# Reading an acidic patch: a nanobody against a PIN domain

One tyrosine stands out at this site: an aromatic ring with a hydroxyl group, on a surface crowded with aspartate and glutamate. It belongs to a PIN domain-containing protein from Runella, and the binder facing it is a nanobody, a single antibody domain that reaches its target mainly through three loops, CDR1 to CDR3. PIN domains are typically nucleases. Every structure and every binding effect described here is computed; none has been measured.

Target sequence: MGARYLIDTSGYSRYLDDRLSVESSEFMDSVLEDAPAMCFVVKIELRSFQGDVDREHTIADLVNSSRIIELTDDVIEKTIELRKKAKIKLPDAIIAATAIIHNLTLLSTNDSDFLKVPKLKYKSLNT

Starting nanobody: QVQLVESGGGLVQAGGSLRLSCAASGYTEYIFRVGWFRQAPGKEREGVAAMNVIDGPTLYADSVKGRFTISRDKGKNTVYLQMDSLKPEDTATYYCAAPVFRRGGQMRRQWGQGTQVTVSS

Structure prediction before any mutation:
Amino acid sequence: MGARYLIDTSGYSRYLDDRLSVESSEFMDSVLEDAPAMCFVVKIELRSFQGDVDREHTIADLVNSSRIIELTDDVIEKTIELRKKAKIKLPDAIIAATAIIHNLTLLSTNDSDFLKVPKLKYKSLNT
Amino acid sequence: QVQLVESGGGLVQAGGSLRLSCAASGYTEYIFRVGWFRQAPGKEREGVAAMNVIDGPTLYADSVKGRFTISRDKGKNTVYLQMDSLKPEDTATYYCAAPVFRRGGQMRRQWGQGTQVTVSS
């Protein structure tokens, strides 16, 4: 089965730091077993964190196990559209646009920014 | 290959305590988190507790907060679940599991075989 979910940086960060509920962590485990999609912005943000060797190794494995979605013209145009309609930071707009264009459900803890995005399929990890 | 082995289950009276152990062996440097799960007869498996085995905070299901404590022994690659104030509804098979990433591979959850906990009234 192809990827159904796109996870933003907050989802990965809280998962790795055990800052999600037990239920949300278990759901993330199931999603990660199916080789999820990852926006190139999320790859950049995750690999930009400085941490100990074990954390950086785990992040590299997460990235290598994911299908990276690169920036495309249709994602660019959707990003522009979203930013004209809502005050949303550029990285988040790219991630939301990627989810919309690729018909993916976005997993995130940043409810305040993403719940206001029209036509975005969204599942909160704040449960 | 990572192997997880649970121990410490048994029969205990309500109000009593047990300590479960989850011993990890194999390529353990890729384990960043261990979780405890339980499954009672006729019920779905549910998460109970989890911790980041590097330097992470701990998580608990609401049904066990204040009664169960997850901890670890850094020197023995062992994670513990201290279960206090046990209730008959805690009766279940308890499993430990960890997400495991191998270099170049996909994430897979590695499960132990389980240990039975029975709480009598």

Residues are numbered sequentially along each chain, not by an antibody scheme. The tyrosine is the target's Tyr15. Each variant below is compared with the reference, meaning the best design so far, which at first is the starting nanobody. Before reading each answer, try to guess it.

## 1. Phenylalanine in place of Arg33

What happens when CDR1 carries phenylalanine in place of Arg33? In the reference, this arginine hydrogen-bonds to and packs against the target's Tyr15, and forms a salt bridge with its Asp29.

The substitution is expected to hurt badly, so the reference stays. The new side chain has no reliably predicted position, so its contacts cannot be read. A likely reason is the loss of a positive charge among acids.

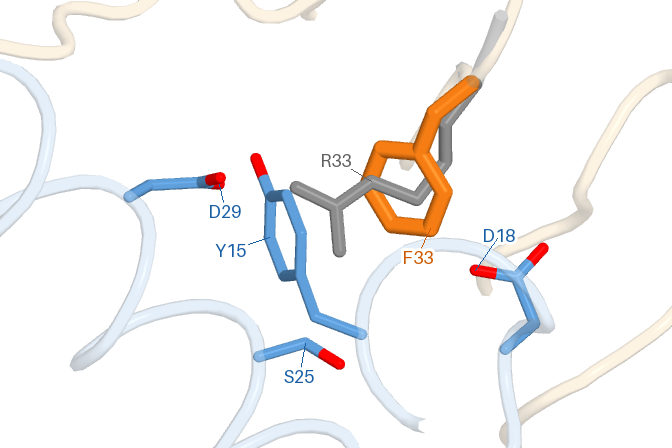
Phenylalanine in place of Arg33 (orange; old side chain gray), with the target's Tyr15, Asp18, Ser25 and Asp29 in blue. Only one of the repeated predictions is pictured each time, with dashes for its possible hydrogen bonds; a bond that most other predictions lack is treated as absent in the text.

## 2. Valine in place of Phe101

How does CDR3 fare with valine in place of Phe101? The phenylalanine lies against the target's Asp61 and Leu62.

This variant scores below the reference, which is kept. The model does not place valine with confidence. Valine is smaller and has no aromatic ring, so it probably covers less of this surface.

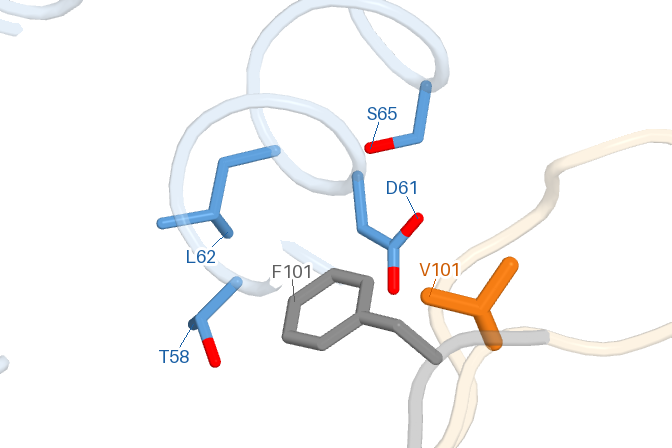
Valine in place of Phe101, near the target's Thr58, Asp61, Leu62 and Ser65.

## 3. Leucine in place of Phe101

Would leucine, bulkier than valine, do the job of Phe101? The reference is unchanged, so the contacts at stake are again those with the target's Asp61 and Leu62.

Leucine is computed to be strongly unfavorable, and Phe101 remains. Again the predicted position is too uncertain to interpret. Since both aliphatic replacements fall short, the aromatic ring itself may matter; size alone does not explain why leucine fares worse than valine.

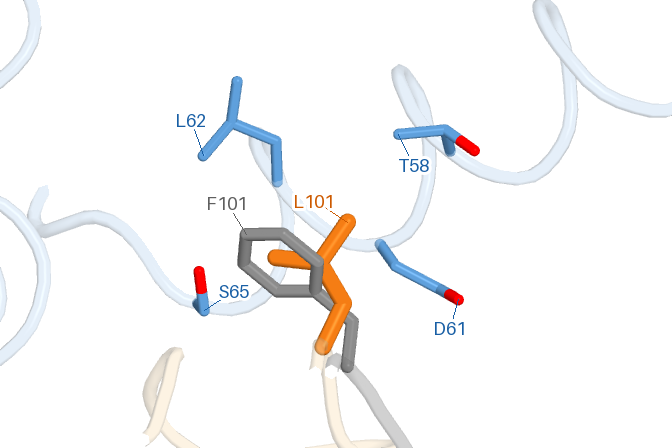
Leucine in place of Phe101, near the target's Thr58, Asp61, Leu62 and Ser65.

## 4. Asparagine in place of Arg33

Can a polar but uncharged side chain serve in CDR1, with asparagine in place of Arg33? The arginine still holds the target's Tyr15 and pairs with Asp29.

The prediction is a large loss, and the reference does not change. No dependable contacts can be given for asparagine. It can hydrogen-bond but carries no charge, which fits the idea that the charge matters here.

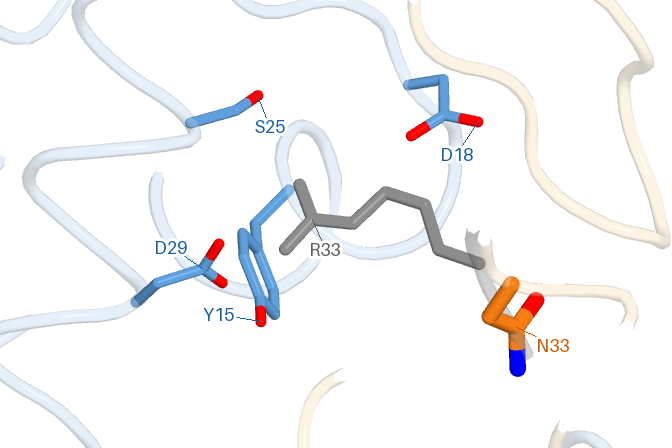
Asparagine in place of Arg33, with the target's Tyr15, Asp18, Ser25 and Asp29.

## 5. Tyrosine in place of Glu29

What does tyrosine in place of Glu29, also in CDR1, do? This glutamate makes no lasting contact with the target.

The substitution is expected to hurt, and Glu29 is retained. Where the tyrosine settles is unclear. The contacts do not explain this result: removing a negative charge near an acidic surface might even have been expected to help.

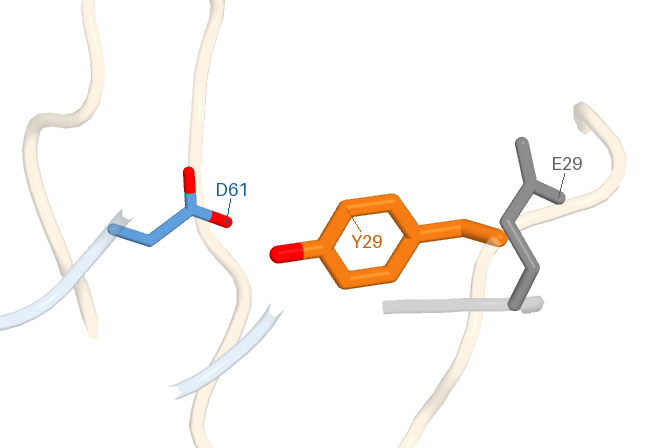
Tyrosine in place of Glu29, with the target's Asp61.

## 6. Phenylalanine in place of Leu59

Does CDR2 accept phenylalanine in place of Leu59? The leucine packs against the target's Asp18 and Leu20.

This variant scores far below the reference, so Leu59 stays. The pose of the new ring is not trustworthy. Both side chains are greasy, so the ring's greater bulk is the more likely problem.

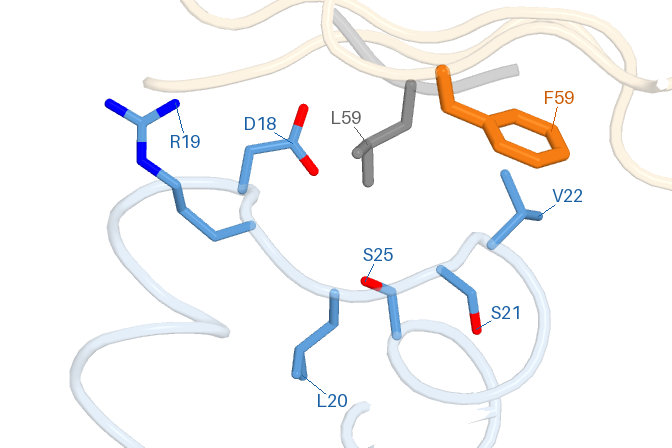
Phenylalanine in place of Leu59, among the target's Asp18, Arg19, Leu20, Ser21, Val22 and Ser25.

## 7. Histidine in place of Pro57

What changes with histidine in place of Pro57 in CDR2? The proline only grazes the target's Asp17 and Asp18.

The substitution is computed to be favorable, and the variant becomes the new reference. The histidine side chain hydrogen-bonds to the backbone of Asp18 and to Arg19, and packs on both. Elsewhere, Arg33 gains a hydrogen bond to the backbone of Tyr15, Asn52 now bonds to Asp18 through its side chain rather than its own backbone, and Gln106 reaches Ala35. The binder's Asp55 no longer sits close to the target's like-charged Asp52. The likely gain is a polar side chain that can hydrogen-bond where proline's cannot.

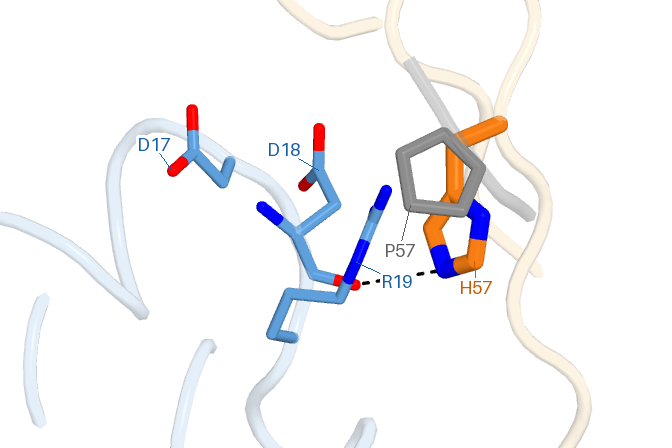
Histidine in place of Pro57, with the target's Asp17, Asp18 and Arg19.

## 8. Leucine in place of Asp55

With His57 in place, what does leucine in place of Asp55 do? This CDR2 aspartate has no steady contact with the target.

The variant scores above the reference and takes its place. Leu55 itself merely brushes Leu16 and Asp18. Nearby, His57 shifts its hydrogen bond from the backbone of Asp18 to the side chain, while Arg33 gives up its bond to the Tyr15 side chain and its salt bridge with Asp29. The new contacts are slight, so the benefit may come mostly from removing a negative charge that faces other negative charges.

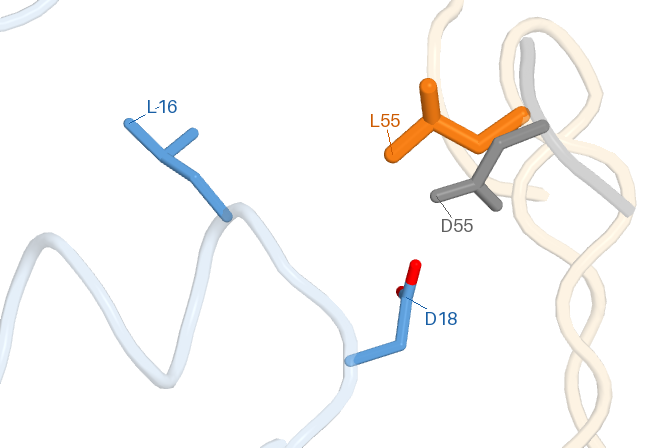
Leucine in place of Asp55, with the target's Leu16 and Asp18.

## 9. Isoleucine in place of Phe32, tyrosine in place of Leu59

How do two substitutions fare together: isoleucine in place of Phe32 in CDR1 and tyrosine in place of Leu59 in CDR2? Phe32 packs on the target's Tyr15, Leu16 and Thr58; Leu59 now packs on Asp18.

The pair is expected to hurt badly, and neither is carried forward. Neither new side chain is placed confidently. The blame cannot be divided, though a bulkier ring at position 59 also does poorly on its own.

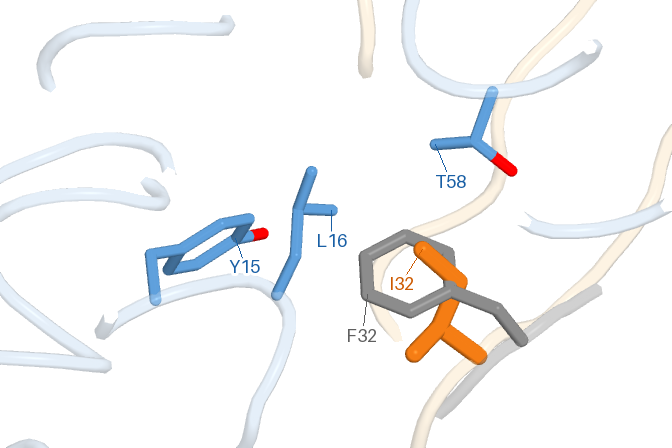
Isoleucine in place of Phe32, with the target's Tyr15, Leu16 and Thr58.

## 10. Proline in place of His57

What if proline returns in place of His57, now that Leu55 is its neighbor? The histidine hydrogen-bonds to the backbone of Asp17 and to the side chain of Asp18, on which it also packs.

The return is computed to be strongly unfavorable, and His57 stays. Proline again only skims Asp17 and Asp18. Arg33 recovers its hydrogen bond to Tyr15 and its salt bridge with Asp29, but this does not rescue the score. Losing the hydrogen bonds at position 57 is the probable cause.

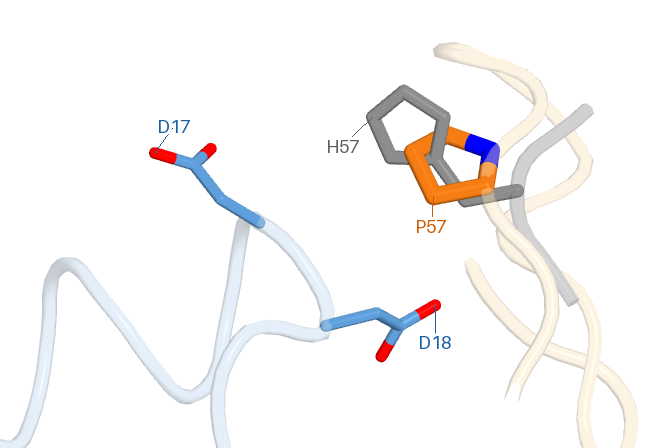
Proline in place of His57, with the target's Asp17 and Asp18.

## 11. Glutamine in place of Asn52

Does one extra carbon matter, with glutamine in place of Asn52 in CDR2? The asparagine side chain hydrogen-bonds to Asp18 and packs on it.

The variant scores far below the reference, so Asn52 is kept. Glutamine packs on Asp17 and Asp18, but only its backbone bonds to Asp18. His57 loses its contacts with Asp18, even as Arg33 gains bonds to Tyr15 and Asp29 and packs on Asp18. The longer side chain probably fits this spot less well.

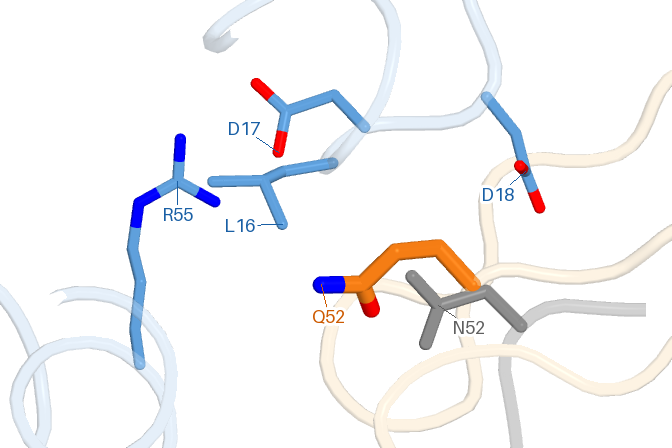
Glutamine in place of Asn52, with the target's Leu16, Asp17, Asp18 and Arg55.

## 12. Glutamine in place of Arg33

Arg33 has shifted since the start: can glutamine now stand in its place? The arginine side chain bonds to the backbone of Tyr15, packs on that residue, and forms a salt bridge with Asp18.

A large loss is predicted, and the arginine remains. Glutamine's contacts cannot be read with confidence. It is long and polar but neutral, so the missing charge is again the simplest explanation.

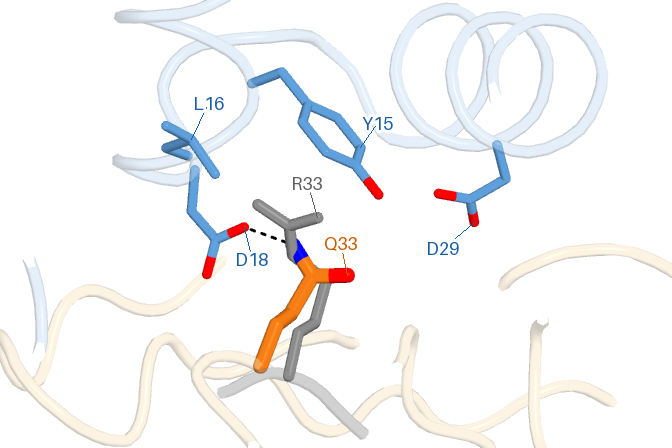
Glutamine in place of Arg33, with the target's Tyr15, Leu16, Asp18 and Asp29.

## 13. Tyrosine in place of Arg33

Could tyrosine in place of Arg33, with both a ring and a hydroxyl, do better? The contacts at risk are the same ones with Tyr15 and Asp18.

It too is expected to hurt badly, leaving the reference as it was. The model gives no clear position for the new ring. Like the other replacements tried here, tyrosine lacks arginine's positive charge.

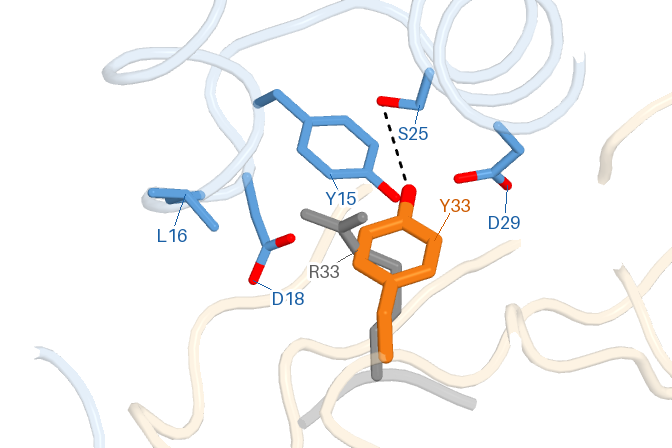
Tyrosine in place of Arg33, with the target's Tyr15, Leu16, Asp18, Ser25 and Asp29.

## 14. Asparagine in place of His57, serine in place of Gly104

What do asparagine in place of His57 and serine in place of Gly104 do together? His57 bonds to the backbone of Asp17 and to Asp18; Gly104, in CDR3, has no steady contact.

Together they are computed to be favorable, and both enter the reference. Asn57 keeps the bond to the backbone of Asp17 but drops Asp18, and Ser104 touches nothing steadily. Arg33 regains its bond to the Tyr15 side chain and packs on Asp18, and Leu55 packs on Asp17, while Arg109 loses a backbone hydrogen bond to Glu33. A smaller polar group at position 57 may suit the site, but the two contributions cannot be separated.

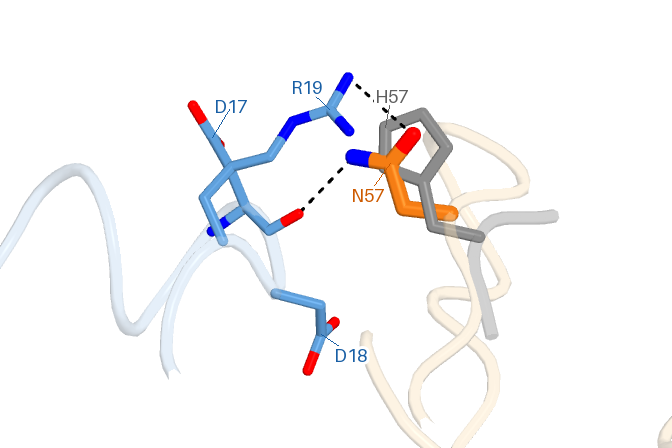
Asparagine in place of His57, with the target's Asp17, Asp18 and Arg19.

## 15. Leucine in place of Pro99

What does leucine in place of Pro99 bring to CDR3? The proline just grazes the target's Tyr15.

The variant scores level with the reference, which is retained. Leu99 packs on Asp29, and Leu55 gains contacts with Leu16, Asp54 and Arg55. Against that, Arg33 loses its bond to the Tyr15 backbone and its packing on Asp18, and Gly47 loses a backbone bond to Glu26. Gains and losses may roughly cancel.

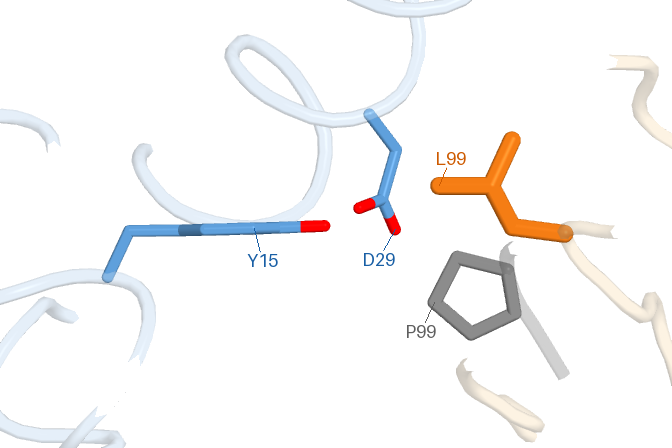
Leucine in place of Pro99, with the target's Tyr15 and Asp29.

## 16. Glutamine in place of Asn52, valine in place of Met107

How does the design respond to glutamine in place of Asn52 together with valine in place of Met107? Asn52 bonds to the backbone of Leu16 and to Asp18. Met107, in CDR3, packs on Asp29, Leu32 and Glu33, and shares a backbone-to-backbone hydrogen bond with Leu32.

The pair is expected to hurt badly, and neither is adopted. Both new side chains lack a dependable pose. Glutamine at position 52 also does poorly alone, so valine's share remains unknown.

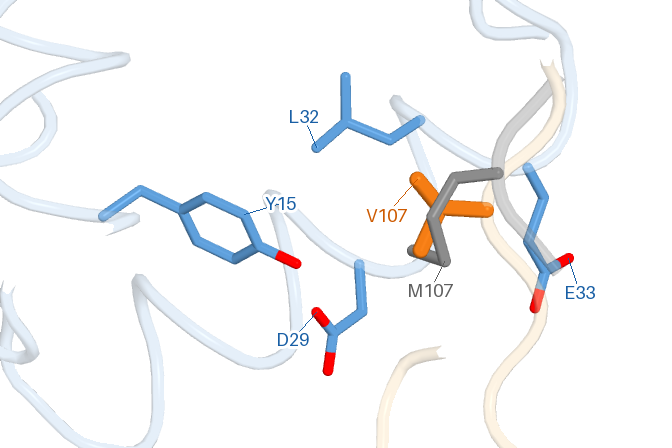
Valine in place of Met107, with the target's Tyr15, Asp29, Leu32 and Glu33.

## The best design

The best design is the variant from section 14. It differs from the starting nanobody by leucine at position 55, asparagine at 57 and serine at 104, and it scores far above it. Its predicted interface deserves only moderate confidence.

Final nanobody: QVQLVESGGGLVQAGGSLRLSCAASGYTEYIFRVGWFRQAPGKEREGVAAMNVILGNTLYADSVKGRFTISRDKGKNTVYLQMDSLKPEDTATYYCAAPVFRRSGQMRRQWGQGTQVTVSS

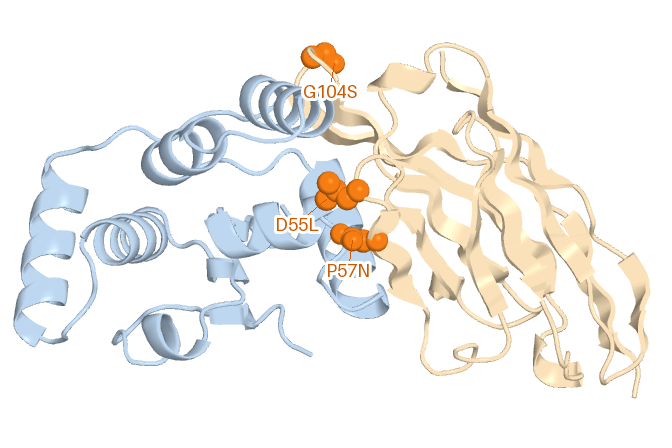
The whole final complex, target pale blue and binder pale orange, with the side chains that differ from the start as orange spheres.

## What this target wants from a binder

The predictions favor a positive charge at the center of the acidic patch. Arg33 meets Tyr15 and Asp18 there, and none of its four neutral replacements holds up. Arg109, which pairs with Asp29 and Glu33, looks similar but is untested.

Around that charge, CDR2 favors compact, well-matched groups. Position 52 wants asparagine rather than the longer glutamine. Position 57 wants a side chain that can hydrogen-bond, histidine or asparagine, and not proline. Position 55 does better with leucine than with an acid, and position 59 favors leucine over a bulky ring, although tyrosine was tried there only alongside another change.

On the greasier side of the site, by Leu62, Phe101 should stay aromatic. Phe32 and Met107 also appear to contribute packing, but their replacements were tested only in pairs. Glu29 is best left alone, for reasons the contacts do not reveal, while position 99 seems tolerant.

Above all, avoid placing negative charge against this surface, and avoid giving up arginine's charge for a neutral group, even one that can hydrogen-bond.